The target is mitochondrial L-threonine 3-dehydrogenase from Eumetazoa.

Target sequence: MQYYHHKFGVDFRSLRLPGVISGDTAPGGGTTDYAVSIFDHALQSGHFDCYLRSDTMLPMIYIKDCLRAIVEMLEAPEELLGLRTYNINAVSFNPEEIAKAIKKYVPEFTVDYQPDERQSIADSWPKRLDDSQAREDWNWNHKYDMDALVQVMLEVVGKRLGLSTSTSTSTTKASGVQ

Starting minibinder: SPEDEANRLTLTVTDDDGKVLTITLLKNEKAFPRPMKLNAEGAKDDRSYIVLSGPSDISREKLLEGLEEVFAAQ

The predicted pose of the binder on its target:
């Protein structure tokens, strides 16, 4: 079942969102919020008890890409819009993949997987969100892949937690290089 | 309904030219006001949508301020 430009008498544009990841506020307890809280735990204790199976694939987007997608969709010329509701995505990953990416910057980081009641919710979600129509119609392209997401989240969450901004990467710019 | 309102966050943005745009964050299809049925293949009640209703030429600065407020309220 596909709905497109169905709006009779209503002028609107909309996006179907993947899991939106932001480091500016404390993580919630929602199904996709593991992808935020994993950073808090990596930076604080160095260990995360993940409540989803290690192979639970979910589509995700960093907040800056999400905001930019919304702006670009609204600003797209109306004649380019083949739909009035678009999917957007940036990167789909599972907990094991993001944990491995974090470990590049936090080598002592460890994760245990103990699925709880949220696993059934995650299993009902699509593993991917096909944004090809947005990419074709109004040139949507995400800027934050998994490595960029990990880097920005470590920086932003570290600042929120009041920690040093120094990371052990070749791109670290906190105190030693400027 | 109360449940639908709990899954819907609505904000209006007015720019310096007096243009008004409505931003609505929906946590699931059931909160969508009608009559449109969004394509929710494979989704249960946990999918989020953002809906913009109003002029496409609203001030970008004001749009971003409103969006940031909507996402911060989540």
């Amino acid at each position: 079942m596909q709905y497109y430009h169905h709006k009779f008498g209503v002028d609107f544009r909309s996006l179907r969102l993947p899991g939106v990841i932001s480091g500016d506020t404390a993580p919630g307890g929602g199904t996709t919020d593991y992808a935020v809280s994993i950073f808090d735990h990596a930076l604080q204790s160095g260990h995360f008890d993940c409540y989803l199976r290690s192979d639970t694939m979910l589509p995700m987007i960093y907040i800056k890409d999400c905001l930019r997608a919304i702006v670009e969709m609204l600003e797209a010329p109306e004649e380019l819009l083949g739909l009035r509701t678009y999917n957007i995505n940036a990167v789909s990953f599972n907990p094991e993949e993001i944990a491995k990416a974090i470990k590049k910057y936090v080598p002592e980081f460890t994760v245990d997987y103990q699925p709880d009641e949220r696993q059934s919710i995650a299993d009902s979600w699509p593993k991917r969100l096909d944004d090809s129509q947005a990419r074709e119609d109004w040139n949507w392209n995400h800027k934050y892949d998994m490595d960029a997401l990990v880097q920005v989240m470590l920086e932003v969450v570290g600042k929120r937690l009041g920690l040093s901004t120094s990371t052990s990467t070749s791109t670290t710019k906190a105190s030693g290089v400027q | 309904s109360p449940e639908d309102e709990a899954n819907r966050l609505t904000l209006t943005v007015t720019d310096d030219d007096g243009k008004v745009l409505t931003i609505t964050l929906l946590k699931n299809e059931k909160a969508f006001p009608r009559p449109m049925k969004l394509n929710a293949e494979g989704a249960k009640d946990d999918r989020s949508y953002i809906v913009l209703s109003g002029p496409s030429d609203i001030s970008r600065e004001k749009l971003l301020e409103g969006l940031e407020e909507v996402f911060a309220a989540q």

Every structure and binding outcome described here is a computed prediction, with no affinity measurement behind it.

The substitution L52I is predicted to weaken binding greatly. In the template, initially the starting design, binder L52 lies in the third strand, forms a backbone hydrogen bond with target R13 and packs against target I70 and L74. Isoleucine keeps the hydrogen bond and the L74 contact but loses I70. The pose shifts, and although new contacts form elsewhere, binder L21 parts from target L74 and binder D46 from target W125. Isoleucine branches closer to the backbone than leucine does, which suggests that shape matters here as well as hydrophobicity.

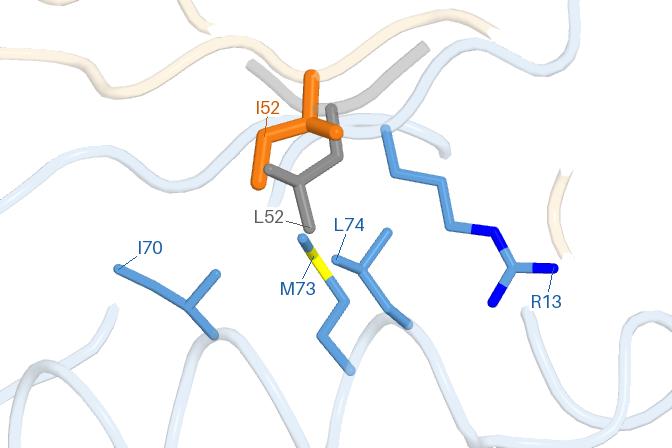
L52I beside target R13, I70, M73 and L74, with the old side chain in gray, the new one in orange and target residues in blue. The close-ups each come from a single predicted structure, whose polar contacts are dashed; the description keeps to bonds found in a majority of the models.

With L25S, predicted binding is much weaker. Binder L25, in the second strand, only grazes target L17, yet the serine variant has no reliable placement on the target. So marginal a contact hardly explains the result. The leucine may instead support the binder's own fold, a role that a small polar residue would fill poorly.

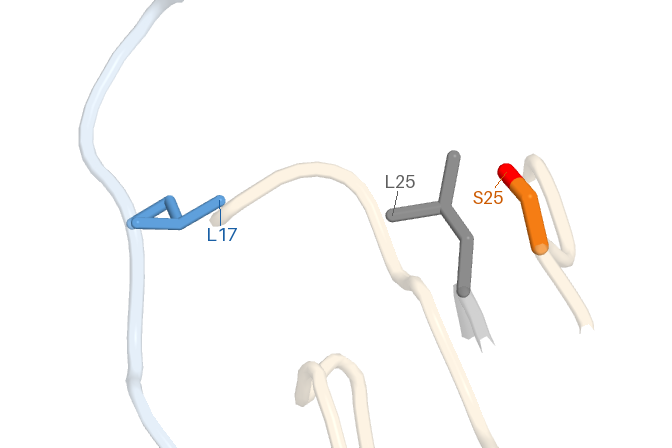
L25S with target L17.

Combining L21V and F71N is predicted to weaken binding severely. Binder L21, in the second strand, rests on target L74, while binder F71, in the third helix, reaches target L17, I63, C66, L67 and I70. No dependable complex emerges for the variant. Replacing an aromatic ring with a polar amide in such nonpolar surroundings is a plausible cause, but the shorter side chain at position 21 may also contribute.

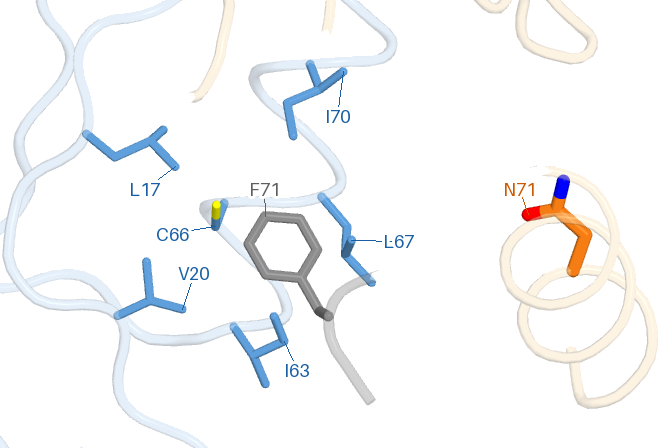
F71N laid onto the template's pose, among target L17, V20, I63, C66, L67 and I70.

L67I brings a large predicted loss of binding. Binder L67, in the third helix, packs against the target's own L67 and I70, and with isoleucine the binding arrangement becomes uncertain. Size and hydrophobicity are preserved, so the likelier difficulty is that branching near the backbone suits either the helix or this surface less well.

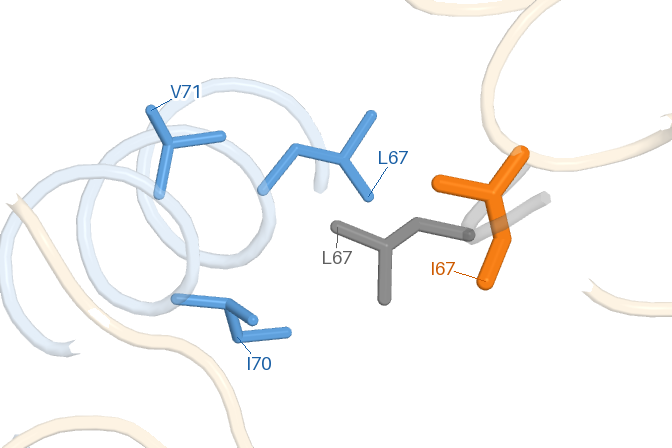
L67I superimposed on the template's pose, near target L67, I70 and V71.

The variant carrying N39E and I50F is predicted to bind far more weakly. Binder N39 is a loop residue with no stable target contact. Binder I50, by contrast, pairs its backbone with target L15 and packs against target L15, L17 and I70. The variant cannot be positioned with confidence. A phenyl ring could crowd this junction of target strand and helix, although its effect cannot be separated from that of the added charge.

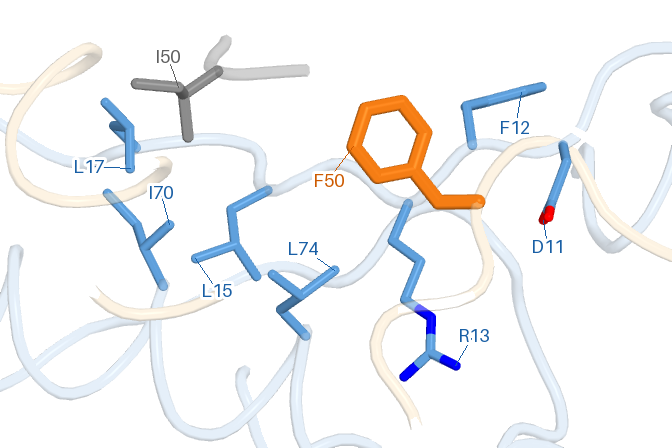
I50F placed on the template's pose, with target residues including L15, L17 and I70.

Together, K37I and L52Y are predicted to weaken binding sharply, and they leave the pose unresolved. Binder K37 sits in a loop and makes no lasting contact with the target. Tyrosine at binder position 52 brings a larger ring and a hydroxyl to the place where leucine meets target I70 and L74. A poor fit there is plausible, but this variant alone cannot assign the loss to either substitution.

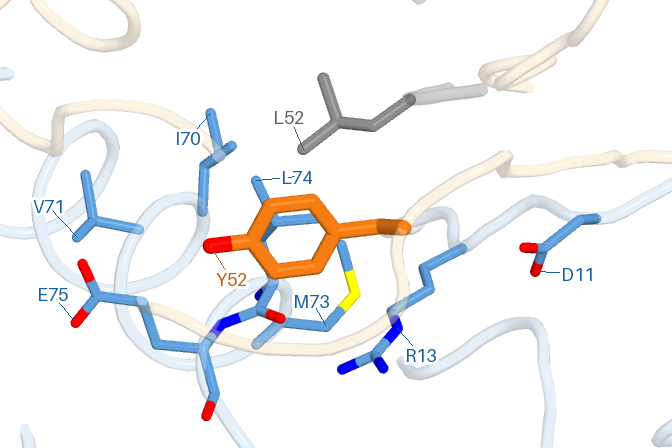
L52Y overlaid on the template's pose, with target residues including R13, I70 and L74.

Predicted binding falls steeply with K37R. The lysine has no steady partner on the target, and arginine only brushes target R13 and S14. The binder settles differently, with its F32 gaining target T32 and W125 and its F71 gaining target V20. Meanwhile binder M36 loses target F12, and binder D46 loses target W125. The rearrangement may account for the loss, though the contacts do not show why a substitution that keeps the charge should provoke it.

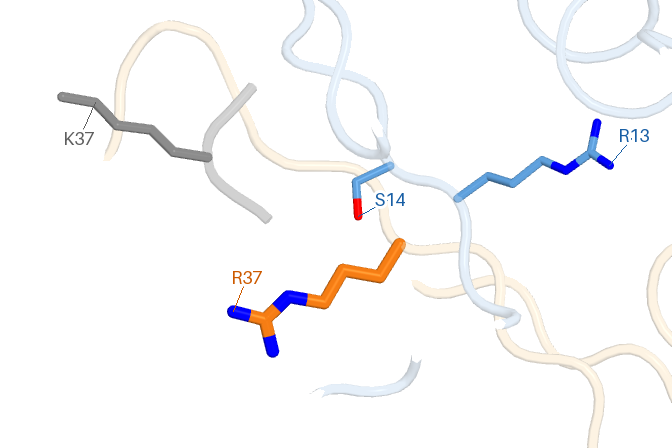
K37R near target R13 and S14, with the old binder laid onto the new pose.

V51Q with S56W is predicted to weaken binding drastically. In the template, binder V51 lies in the third strand against target F12 and S14, and the loop residue S56 touches target L74. The variant has no trustworthy pose. Glutamine makes a compact nonpolar contact polar, and tryptophan demands far more room than serine, so either could be responsible.

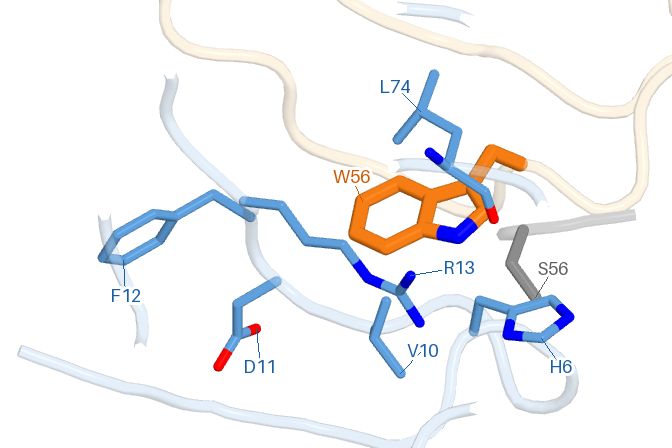
S56W with target residues including F12, R13 and L74.

For L21F and K37Q, the prediction is much weaker binding. The first enlarges the binder side chain that meets target L74, and the second removes a charge from a loop position with no regular target contact. No convincing placement results. Leucine may fit position 21 better than either valine or phenylalanine, but both replacements come with a second substitution, so this remains tentative.

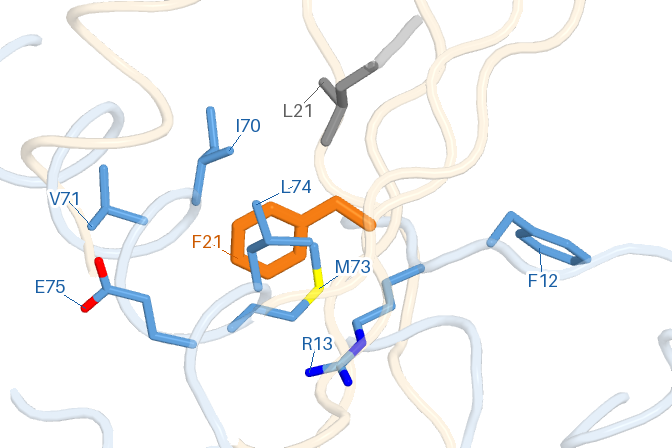
L21F set on the template's pose, with target residues including I70, M73 and L74.

L52Y on its own is predicted to weaken binding greatly, again without a well-defined complex. Tyrosine is therefore sufficient for a large loss even without K37I. Taken with L52I, this suggests that the space beside target I70 and L74 suits the particular shape of leucine, with neither an isomer nor a larger aromatic residue serving as well.

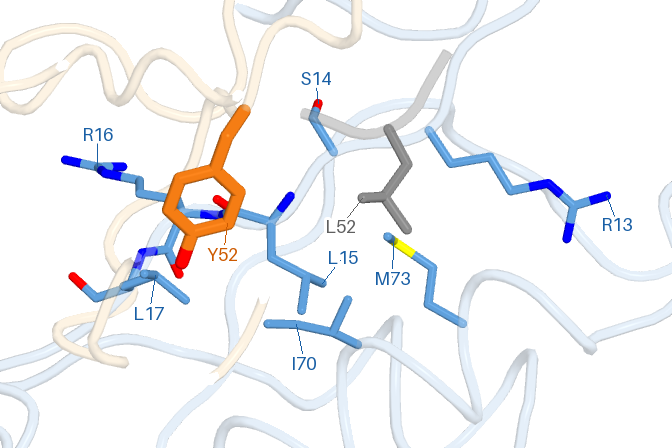
L52Y alone, laid onto the template's pose, with target residues including R13, I70 and M73.

Pairing L21V with L67W causes a steep drop in predicted binding. Both binder leucines meet the same target helix, L21 at L74, and L67 at target L67 and I70. The variant's position on the target is uncertain. Shortening one side chain and enlarging the other could each disturb this packing, and neither substitution is tested alone. The template remains the starting design.

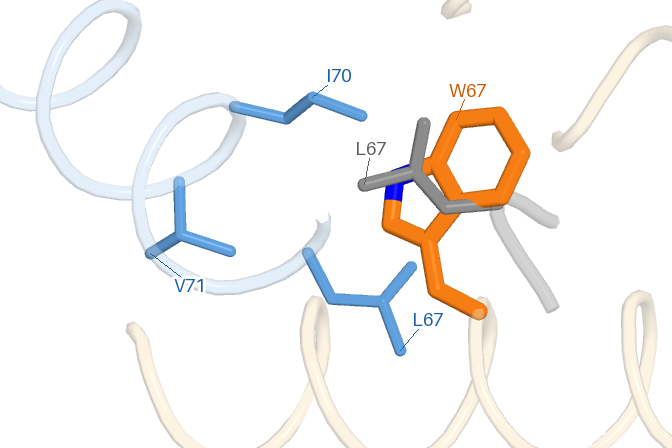
L67W with target L67, I70 and V71.

R47L is predicted to strengthen binding. In the template, the binder's loop residue R47 lies against target R16, bringing two positive charges close together. Leucine retains the contact with R16 and also reaches target W125, P126 and L129. Elsewhere, binder Y49 gains target T85, while binder D46 loses its hydrogen bond to target W125 and binder L63 loses target L74. Relief of charge repulsion, together with new nonpolar packing, probably outweighs these losses. This variant becomes the template.

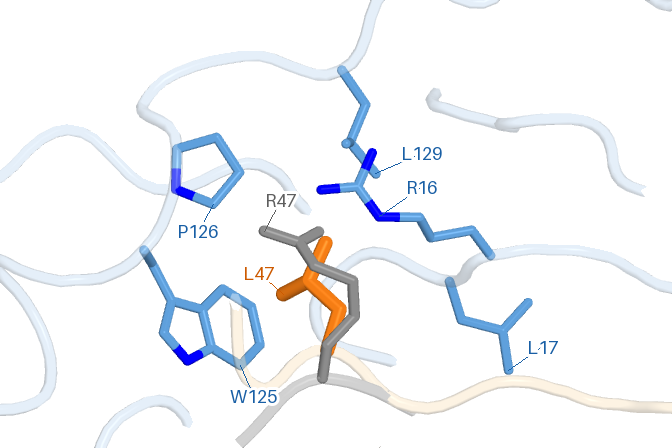
R47L among target R16, L17, W125, P126 and L129.

Adding P33L and P35F is predicted to strengthen binding further. Both positions lie in the binder's second helix, and neither makes a steady target contact before or after substitution, so the contacts do not explain the gain. Proline lacks a backbone amide hydrogen and restricts local geometry, and replacing it may let the helix adopt a more favorable shape. Neither substitution can be credited separately, and both are carried into the template.

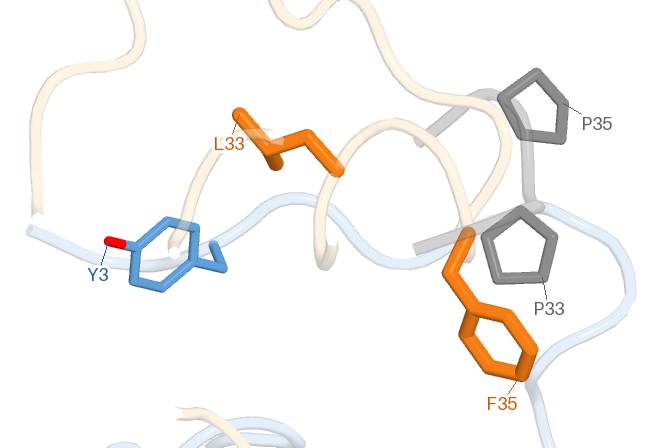
P33L and P35F with target Y3, the old binder being laid onto the new pose.

L47Y with E68K leaves predicted binding essentially unchanged. Tyrosine at binder position 47 keeps target R16, W125 and P126, exchanges L129 for P18 and P59, and forms a hydrogen bond to the backbone of P126. In the binder's third helix, K68 packs against target L67, which the glutamate barely reaches. These new contacts bring no net benefit. Position 47 may accept more than one uncharged side chain, although opposing effects of the two substitutions could also cancel. The template is retained.

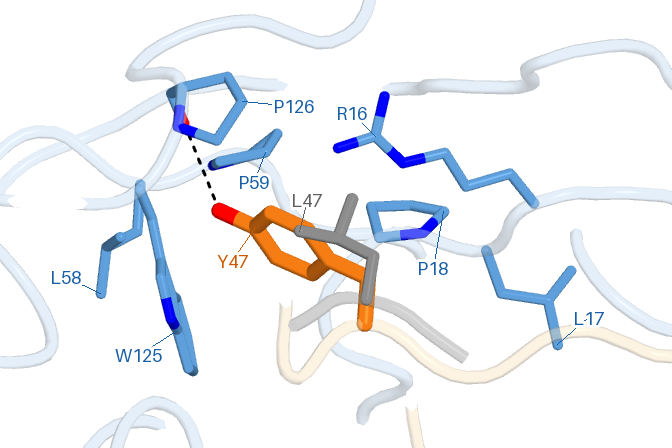
L47Y with target residues including R16, P18, P59, W125 and P126.

Y49F makes no appreciable difference to predicted binding. Either ring at this position in the binder's third strand packs against target R16 and T85, suggesting that the tyrosine hydroxyl contributes little. Binder D46 gains a hydrogen bond to target S124, while binder I50 loses its packing against target L15. The template keeps tyrosine.

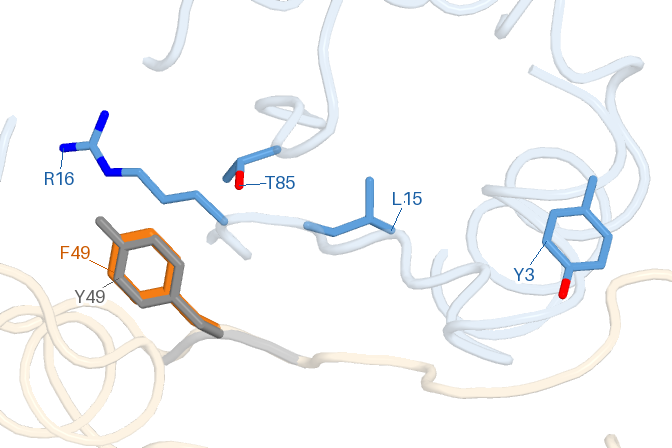
Y49F with target Y3, L15, R16 and T85.

The best design overall carries P33L, P35F and R47L. It is predicted to bind far more strongly than the starting design, and its interface is modelled with confidence.

Final minibinder: SPEDEANRLTLTVTDDDGKVLTITLLKNEKAFLRFMKLNAEGAKDDLSYIVLSGPSDISREKLLEGLEEVFAAQ

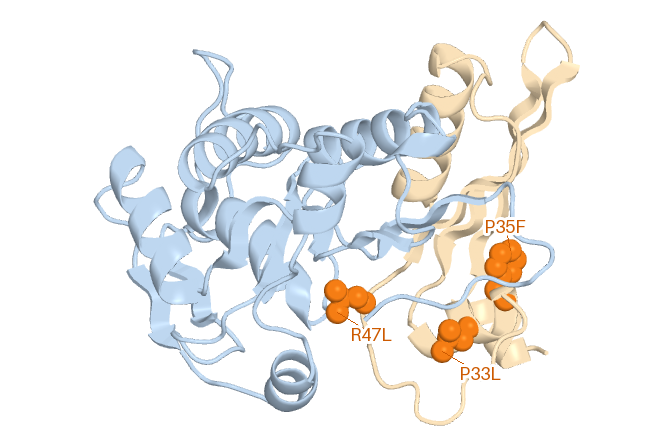
The whole final complex, with the target in pale blue, the binder in pale orange and the side chains that differ from the start as orange spheres.

For this target, the predictions favor a binder that pairs with an exposed strand and covers the neighboring hydrophobic helix. The backbones of binder S48, I50, L52 and G54 form hydrogen bonds with target L17, L15, R13 and D11, respectively. Binder L21, I50, L52, L63, L64, L67 and F71 supply nonpolar packing along the target helix from I63 to L74, and binder R60 forms a salt bridge with target E75. Leucine is preferred at binder positions 52 and 67, where even isoleucine is costly. Binder L21, I50, V51, S56 and F71 are best retained, though the evidence for each comes only from paired substitutions.

Near target R16, the predictions favor an uncharged side chain at binder position 47 that can pack against target W125 and P126, and they accept either tyrosine or phenylalanine at position 49. Binder D45 complements target R16 with a salt bridge in the final model. Positions with little or no contact matter too: leucine at 33 and phenylalanine at 35 are jointly preferred to the prolines, while L25 and K37 are best left in place. The features to avoid are a positive charge facing target R16 and bulkier or differently branched replacements for the leucines that meet the target helix.